Side-chain replacements in a helical minibinder against Flavisolibacter Hcp

The starting design was a helical minibinder of 68 residues, modelled with its first and third helices lying across the strands and neighbouring loops of Hcp, a type VI secretion system protein from Flavisolibacter ginsengisoli.

Target sequence: MFMKRIIYLALFSAPLLFCFQSSGQSTDVLLRIDNIQGESLKAGHANEIDVFSYSNGISSCNQVSSGSTKTSTCKAIASELNFMISLDKSNVQLKNAITSGKIIPSADVTFITSGATPFVYYRIHLENINIVSVQESGSSERPIVSVSLAFSRIAWQYTMQDPNTVGPGEVSKGGWDFVGAKAFNYY

Starting binder: QNQDRLYSERKRRIAQQMARQLRRYLRNPEARRQNPQAYRQAQRMLRQVEQILRQMRRLQRQERRQHQ

Co-folded model of the target and the binder:
């Protein structure tokens, strides 16, 4: 009948709980297409098109499998830009553009942090655009519309947010003219 | 201020409507068999819309705390 209680107050300093408050910033995505207006209420972007999903890609051929060890002989291939939007007043104008085969001079996609201090961190500029697809679907609620754009030229601008000023920091930019196979310096 | 709130409320309502429609489509067992590509696209779209809704709920909670 011998239980020695170890009187050892384990001085556990509680682990520093990192309160990582993920400052989860949401993004507002606005699409502006020449002469085609939407219904956005975003300040500075009135009557642009609200975007709820987007996708894009650029690819080249596999140079490692082709045996190339130097400059590529492959041409870059752009995927279409795809957008999911809600039915709004842009819908008929988009349909008129695709059915007539209209070439649209330019479009812009703007990526803005939501909140009290909006910050544009990413921009895409497109030139010589054709509407490739307008797909709409729905049953009991406002239709969902998927739009695909093809383009001749694209430019990108990414702006870091400066951690000290919370304003614009380092900028990286680029662009490509797929028809001319050369750099496109829009930004 | 009122324009920013109107924008956010409209965007939230549309995102909620989109999420409901996408979930309804994705619950249909025939949808995957009839069009696997559209089914996968709907899954990607739903993930992006749900991200929008999560972020908007975080912003609303943040605004309530600042006004207490």
């Amino acid at each position: 009948m011998f239980m020695k209680r170890i009187i050892y107050l384990a001085l556990f300093s509680a682990p520093l709980l990192f309160c990582f408050q993920s400052s989860g910033q949401s993004t507002d995505v606005l699409l502006r297409i020449d002469n085609i207006q939407g219904e956005s209420l975003k300040a500075g972007h009135a009557n642009e098109i609200d975007v709820f999903s987007y996708s894009n890609g650029i690819s080249s051929c596999n140079q490692v499998s082709s045996g190339s060890t130097k400059t590529s002989t492959c041409k870059a291939i752009a995927s279409e830009l795809n957008f999911m939007i809600s039915l709004d007043k842009s819908n008929v104008q988009l349909k008129n553009a695709i059915t007539s085969g209209k070439i649209i001079p330019s479009a812009d996609v703007t990526f803005i942090t939501s909140g009290a201090t909006p910050f544009v961190y990413y921009r895409i500029h497109l030139e010589n655009i054709n509407i490739v697809s307008v797909q709409e679907s729905g049953s009991s609620e406002r239709p969902i519309v998927s739009v695909s754009l093809a383009f001749s030229r694209i430019a990108w601008q990414y702006t870091m947010q400066d951690p000290n000023t919370v304003g614009p920091g380092e900028v990286s930019k680029g662009g490509w003219d797929f028809v001319g196979a050369k750099a496109f310096n829009y930004y | 201020q009122n324009q920013d709130r109107l924008y956010s409320e409209r965007k939230r309502r549309i995102a909620q409507q989109m999420a409901r429609q996408l979930r309804r489509y994705l619950r249909n067992p025939e949808a995957r068999r009839q069009n696997p590509q559209a089914y996968r696209q709907a899954q990607r779209m739903l993930r992006q819309v749900e991200q929008i809704l999560r972020q908007m709920r975080r912003l609303q909670r943040q605004e309530r705390r600042q006004h207490q």

Binder Ile14, Ala15, Met18 and Ile52 gathered around the target's Phe52, while binder Tyr7, Arg10, Lys11 and Arg20 reached acidic target residues on either side. All structures here were computed, and every effect on binding comes from a calculation rather than an experiment. Each variant was built on the current lead and compared with it, and replaced residues always belong to the binder.

The first variant changed Met45 to Ala and Val49 to Gln. Met45 had rested on target Met84, and Val49 had only grazed target Phe52 and Met84. Predicted binding was reduced. Gln49 hydrogen bonded to the backbone of target Phe52, but Ala45 hardly reached the surface, and the new bond may not have made up for the lost nonpolar contact.

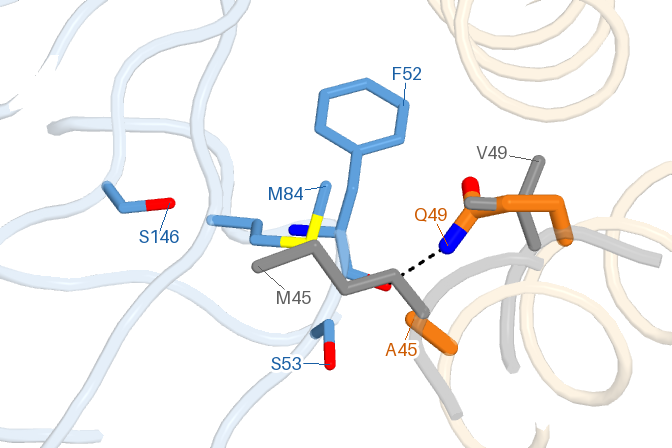
Met45 to Ala and Val49 to Gln near target Phe52, Ser53 and Met84, with old side chains gray, new ones orange and target residues blue. Only one of the repeated predictions is pictured each time, with dashes for its possible hydrogen bonds; a bond that most other predictions lack is treated as absent in the text.

Next came Ile14 to Met and Gln21 to Tyr. Ile14 had lain against target Phe52 and Ser86, while Gln21 had touched target Glu141 and Ile144 and hydrogen bonded to the Arg142 backbone. The pair was expected to hurt binding. Met14 kept the old contacts and added target Arg142. Tyr21 met target Ser137 and Ile144 but lacked the backbone bond, a plausible cost.

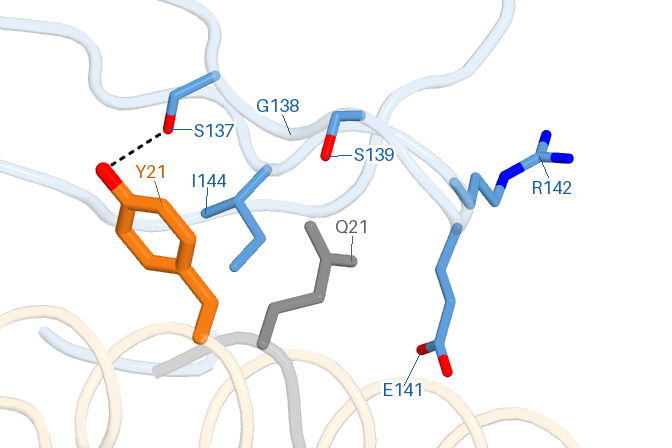
Gln21 to Tyr beside target Ser137, Glu141, Arg142 and Ile144.

Leu6 to Ala was combined with Met18 to Leu. Leu6 had merely brushed target Leu41, whereas Met18 had spread over target Phe52, Met84, Ile85, Ser86 and Ile144. Predicted binding fell sharply, and the binder could not be placed reliably. Met18 is the likelier source, since a shorter, branched leucine may not follow a surface that suits flexible methionine.

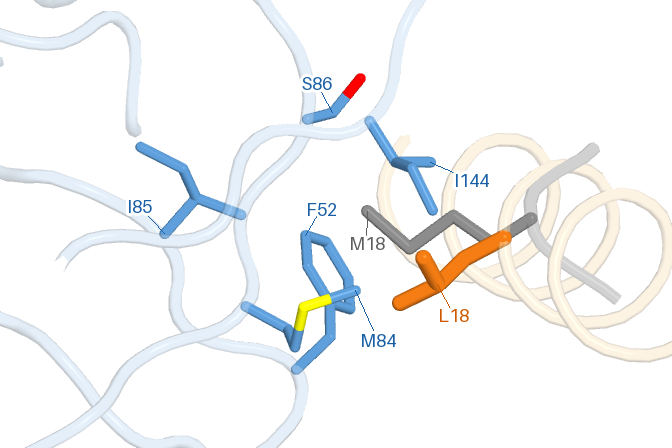
Met18 to Leu among target Phe52, Met84, Ser86 and Ile144.

Another variant carried Ile14 to Ser and Ala15 to Tyr, both at positions touching target Phe52. It was expected to reduce affinity greatly and gave no trustworthy bound model. Serine offers little nonpolar surface, and a tyrosine ring may not fit where alanine sat close to the target.

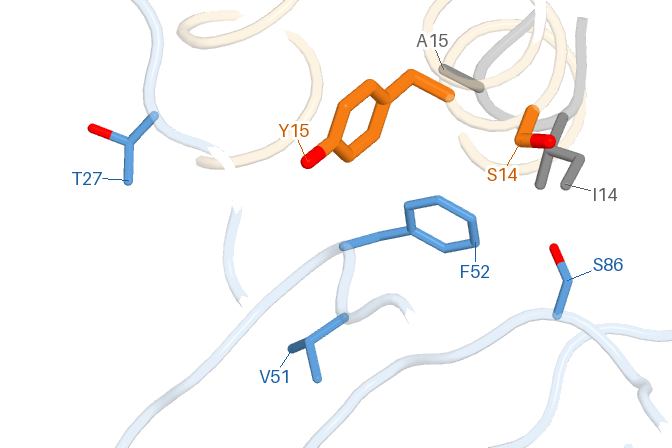
Ile14 to Ser and Ala15 to Tyr around target Phe52 and Ser86.

Ile14 to Phe was then paired with Met45 to Ile, altering the contacts with target Phe52 and Ser86 and with target Met84, respectively. These were predicted to diminish binding severely, leaving the placement uncertain. Both side chains remained hydrophobic, so shape was perhaps the problem.

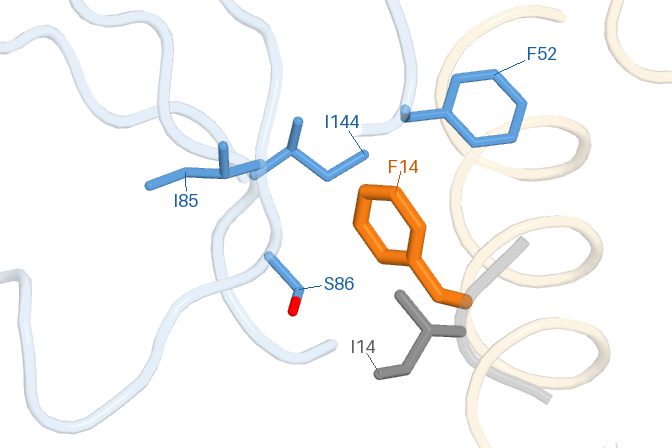
Ile14 to Phe near target Phe52, Ser86 and Ile144.

Ala15 to Phe and Met45 to Asn replaced the residues resting on target Phe52 and Met84. Predicted binding was much reduced, with no dependable complex to inspect. As with tyrosine, a ring at position 15 may have crowded the interface, though neither ring was tested alone.

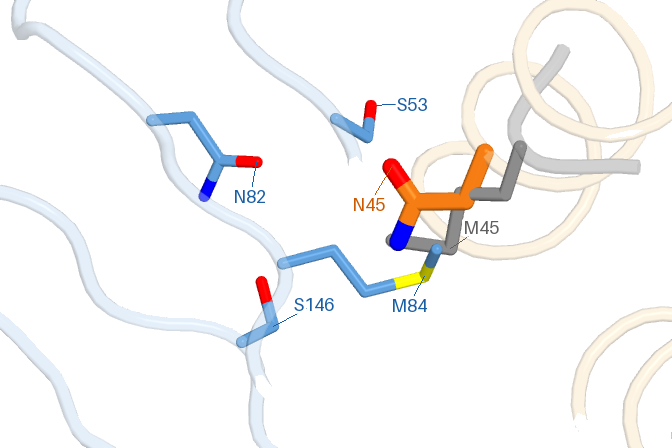
Met45 to Asn near target Ser53, Met84 and Ser146.

The following variant took Arg10 to Leu and Met45 to Phe. Arg10 had formed salt bridges with target Glu39 and Asp50 and touched Leu41, while Met45 covered target Met84. This was expected to reduce affinity. Phe45 lay against target Ser53 and Met84, but Leu10 only skimmed target Leu41, and binder Tyr7 moved its hydrogen bond from target Asp28 to Asp50. Removing a positive charge beside an acidic patch probably contributed.

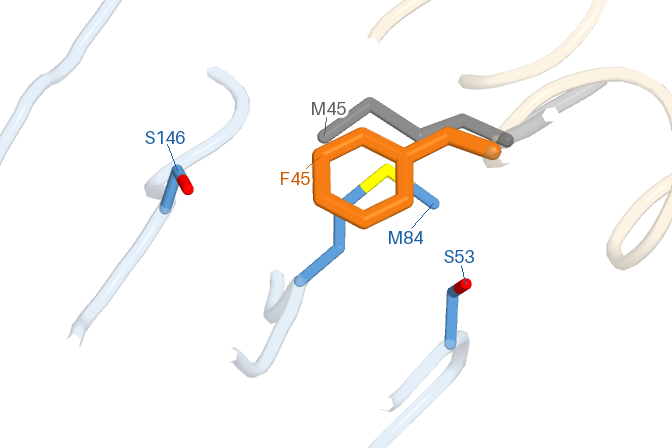
Met45 to Phe beside target Ser53, Met84 and Ser146.

Leu22 to Phe came with Ile52 to Arg. Leu22 had touched target Ile144, and Ile52 had touched target Phe52. The combination was expected to hurt badly, and no convincing bound arrangement emerged. A charge at the edge of the nonpolar cluster could have been responsible, as could the added bulk at position 22.

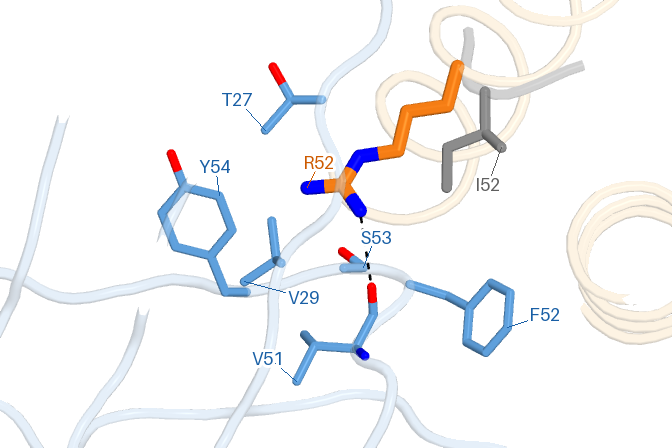
Ile52 to Arg near target Thr27, Val51, Phe52 and Ser53.

Then came Lys11 to Arg and Ile14 to Thr. Lys11 had made a salt bridge to target Asp28 and a hydrogen bond to the Thr27 backbone, and both residues had touched target Phe52. Predicted binding improved, and this became the current lead. Arg11 kept the lysine's interactions and added a bond to the backbone of target Val51, probably because its guanidinium group can donate in several directions. Thr14 still touched target Phe52 but left Ser86. Binder Arg10 traded its salt bridge with target Glu39 for a backbone bond.

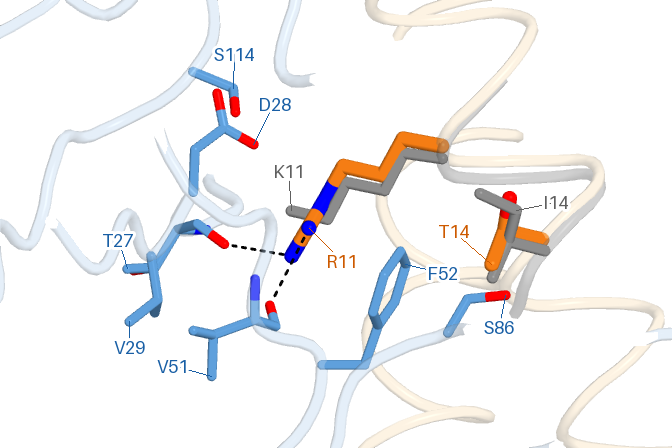
Lys11 to Arg and Ile14 to Thr near target Thr27, Asp28, Val51 and Phe52.

On that lead, Tyr7 to Trp was tried with Met45 to Arg. Tyr7 had hydrogen bonded to target Asp28 and lain along Leu41 and Lys42, and Met45 still sat on target Met84. The variant was predicted to diminish binding. Trp7 bonded to target Ser40 and Asp50 instead, and Arg45 touched target Ser53 and Met84 and bonded to Ser146. Binder Arg11, however, lost its bond to target Val51, so the larger ring may have disturbed the network around target Asp28.

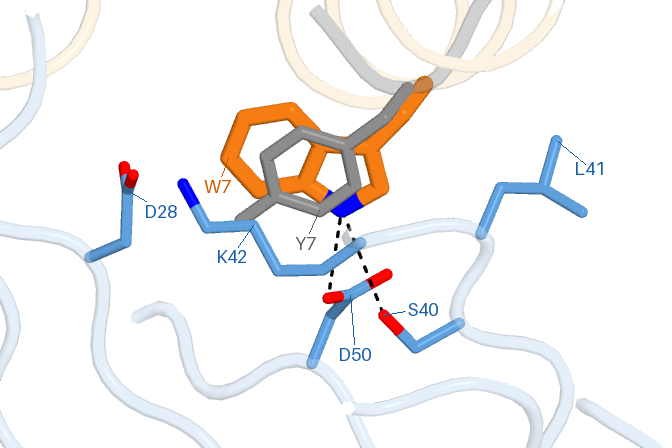
Tyr7 to Trp among target Asp28, Ser40, Leu41, Lys42 and Asp50.

Leu6 to Val and Arg11 to Tyr changed a marginal contact with target Leu41 and the residue linking target Thr27, Asp28 and Val51. Predicted binding dropped steeply, and the model found no reliable placement. Tyrosine can supply neither arginine's charge nor its spread of hydrogen bonds, making position 11 the likelier cause.

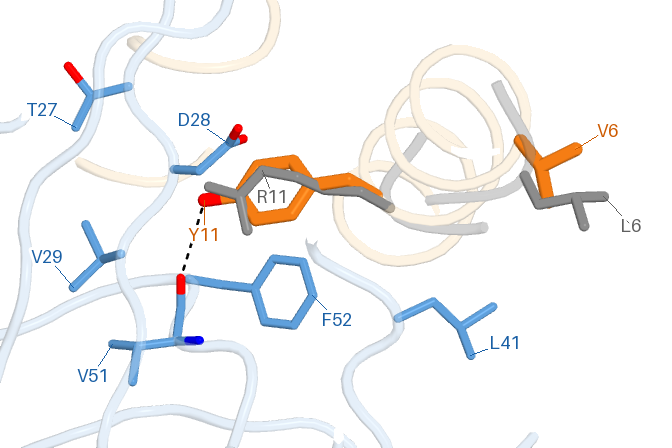
Arg11 to Tyr and Leu6 to Val near target Thr27, Asp28, Leu41 and Val51.

Met45 to Gln and Gln55 to Glu both lay on the third helix, where the old residues touched target Met84 and Ser26, respectively. Together they were expected to enhance affinity, and both were carried forward. Gln45 kept target Met84, added Ser53 and hydrogen bonded to Ser146, while Glu55 lay against target Gln25 and Ser26. Glutamine's methionine-like reach and polar tip seem suited to a methionine flanked by serines. Arg45 had made the same contacts in a less favourable pairing, though, so they alone do not establish the cause.

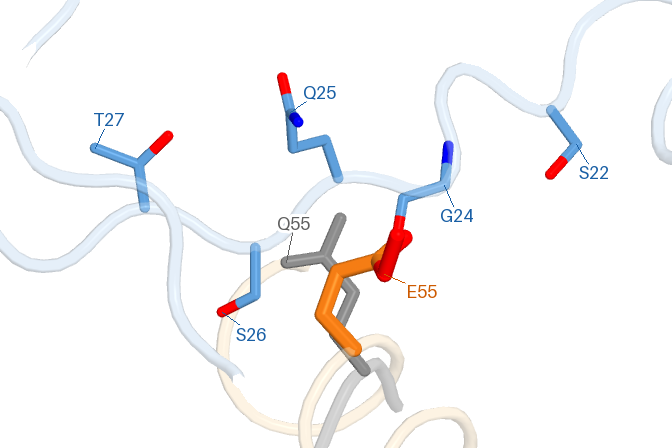
Gln55 to Glu beside target Gly24, Gln25 and Ser26.

Met18 to Arg and Gln45 to His were next. Met18 had filled the patch between target Phe52 and Ile144, and Gln45 had spanned target Ser53, Met84 and Ser146. A large loss of binding was predicted, with no credible complex. Burying a charge in that mostly nonpolar patch would probably be costly, and histidine may also have lacked glutamine's reach.

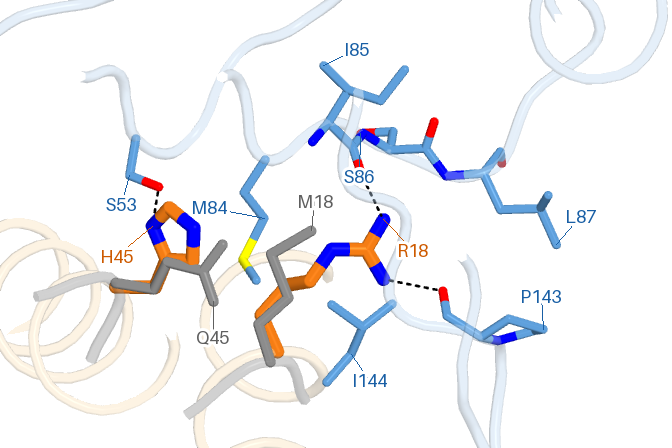
Met18 to Arg and Gln45 to His near target Ser53, Met84, Ser86 and Ile144.

Thr14 to Ile, restoring the original residue, was joined by Ile52 to Leu. Both old side chains had touched target Phe52. Predicted binding was essentially unchanged, and the current lead stayed. Ile14 touched target Phe52 as threonine had, while Leu52 only grazed target Ser26, Thr27 and Phe52. Binder Leu22 regained target Ile144, but binder Tyr7 lost its bond to target Asp28. Position 14 seemed to accept either beta-branched residue.

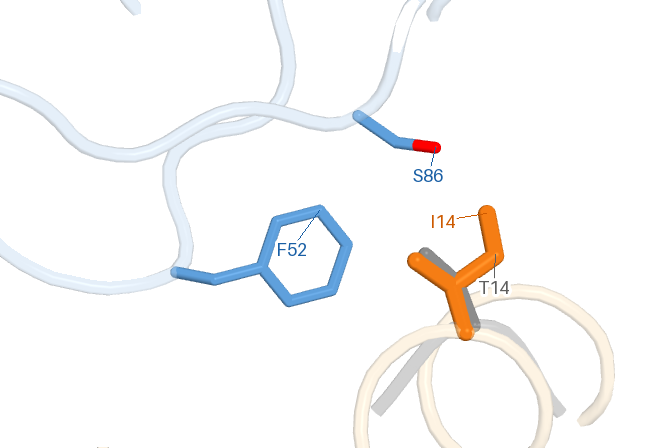
Thr14 to Ile beside target Phe52 and Ser86.

Tyr7 to Asp and Arg20 to His replaced a hydrogen bond partner of target Asp28 and a salt bridge partner of target Glu141. They were expected to reduce affinity substantially. Asp7 bonded to the backbone of target Lys42 but put negative charge close to target Asp28 and Asp50. His20 touched target Glu141 without a salt bridge, and binder Arg11 lost its backbone bonds while pairing with target Asp50. Poorer charge matching at both sites is a likely explanation.

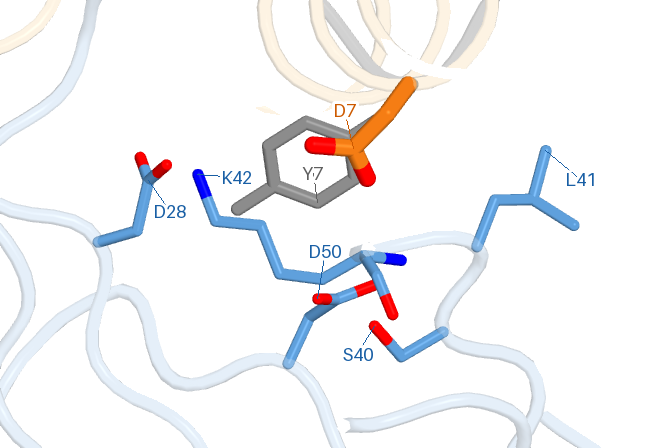
Tyr7 to Asp among target Asp28, Leu41, Lys42 and Asp50.

Gln17 to Trp accompanied Met18 to Ile. Gln17 had touched target Glu141, beside the broad patch covered by Met18. Predicted binding was reduced. Trp17 stretched along target Glu141 through Ile144, but Ile18 no longer reached target Ile85 or Ser86, and binder Gln45 lost its bond to target Ser146. Extra contact at the rim apparently did not offset a less well filled centre.

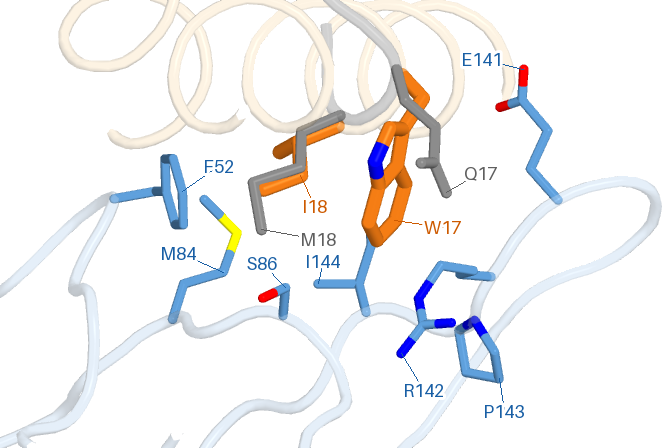
Met18 to Ile and Gln17 to Trp near target Phe52, Met84, Glu141 and Ile144.

Tyr25 to Lys was tested with Ile52 to Leu. Tyr25 had made no consistent contact with the target, and Ile52 had rested on target Phe52. The variant was predicted to boost binding and became the current lead. Lys25 also stayed clear of the target, Leu52 again made only glancing contacts, and binder Arg11 settled against target Asp28. The contacts do not really explain the gain.

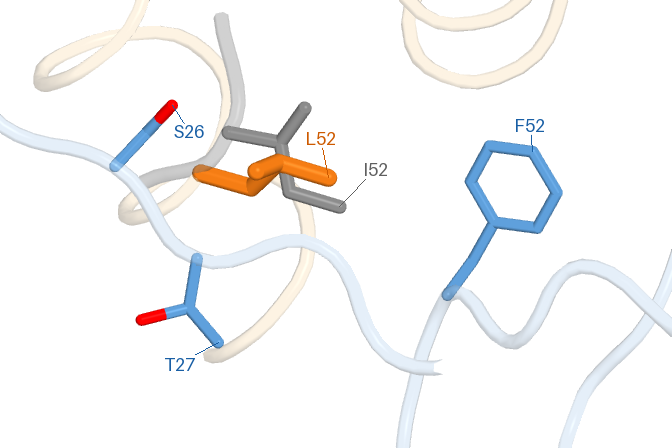
Ile52 to Leu near target Ser26, Thr27 and Phe52.

Arg11 to Ile was paired with Leu59 to Phe. Arg11 had held target Asp28 and the Thr27 and Val51 backbones, and Leu59 had lain on target Ser114 and Gly115. This was expected to hurt binding greatly. Phe59 kept those contacts and gained a bond between its backbone and that of target Gly24. Ile11 touched target Asp50 and Phe52 but had no salt bridge or hydrogen bonds, which probably outweighed that addition.

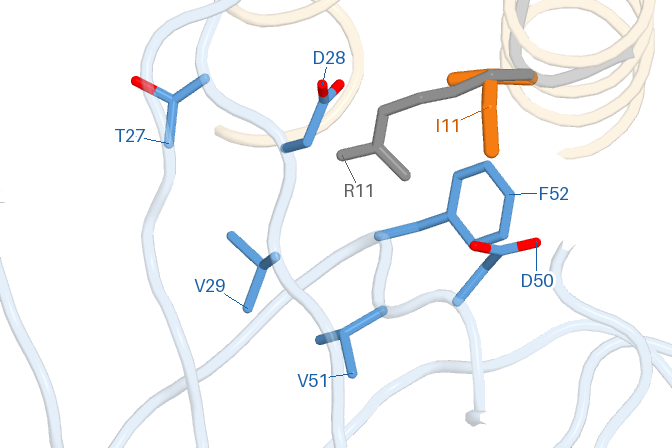
Arg11 to Ile among target Thr27, Asp28, Asp50, Val51 and Phe52.

The best design overall carried Lys11 to Arg, Ile14 to Thr, Tyr25 to Lys, Met45 to Gln, Ile52 to Leu and Gln55 to Glu. Its predicted binding was far better than that of the start, and its interface was modelled with confidence.

Final binder: QNQDRLYSERRRRTAQQMARQLRRKLRNPEARRQNPQAYRQAQRQLRQVEQLLREMRRLQRQERRQHQ

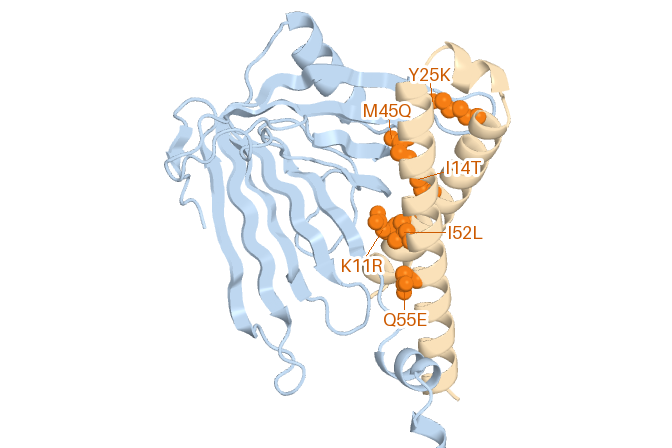
The whole final complex, with the target pale blue, the binder pale orange and side chains that differ from the start as orange spheres.

Because replacements always came in pairs, the preferences at single positions remain inferences. At the centre, the predictions favored a flexible, nonpolar Met18 over target Phe52, Met84 and Ile144, flanked by a small Ala15 and a threonine or isoleucine at 14. Around target Asp28 they favored hydrogen bond donors and positive charge, supplied by binder Tyr7, Arg10 and especially Arg11. On the other side, they favored binder Arg20, joined in the final model by Arg24, against target Glu141, and binder Gln21 bonding to the target's Arg142 backbone. Along the third helix, the preferred combination put a long, neutral Gln45 by target Met84 and Ser146, an aliphatic residue at 52, and Glu55 by target Gln25 and Ser26. The predictions argued against aromatic rings at binder positions 14 and 15, branching or charge at 18, arginine at 52, an acid at 7, and loss of the positive charge at 11.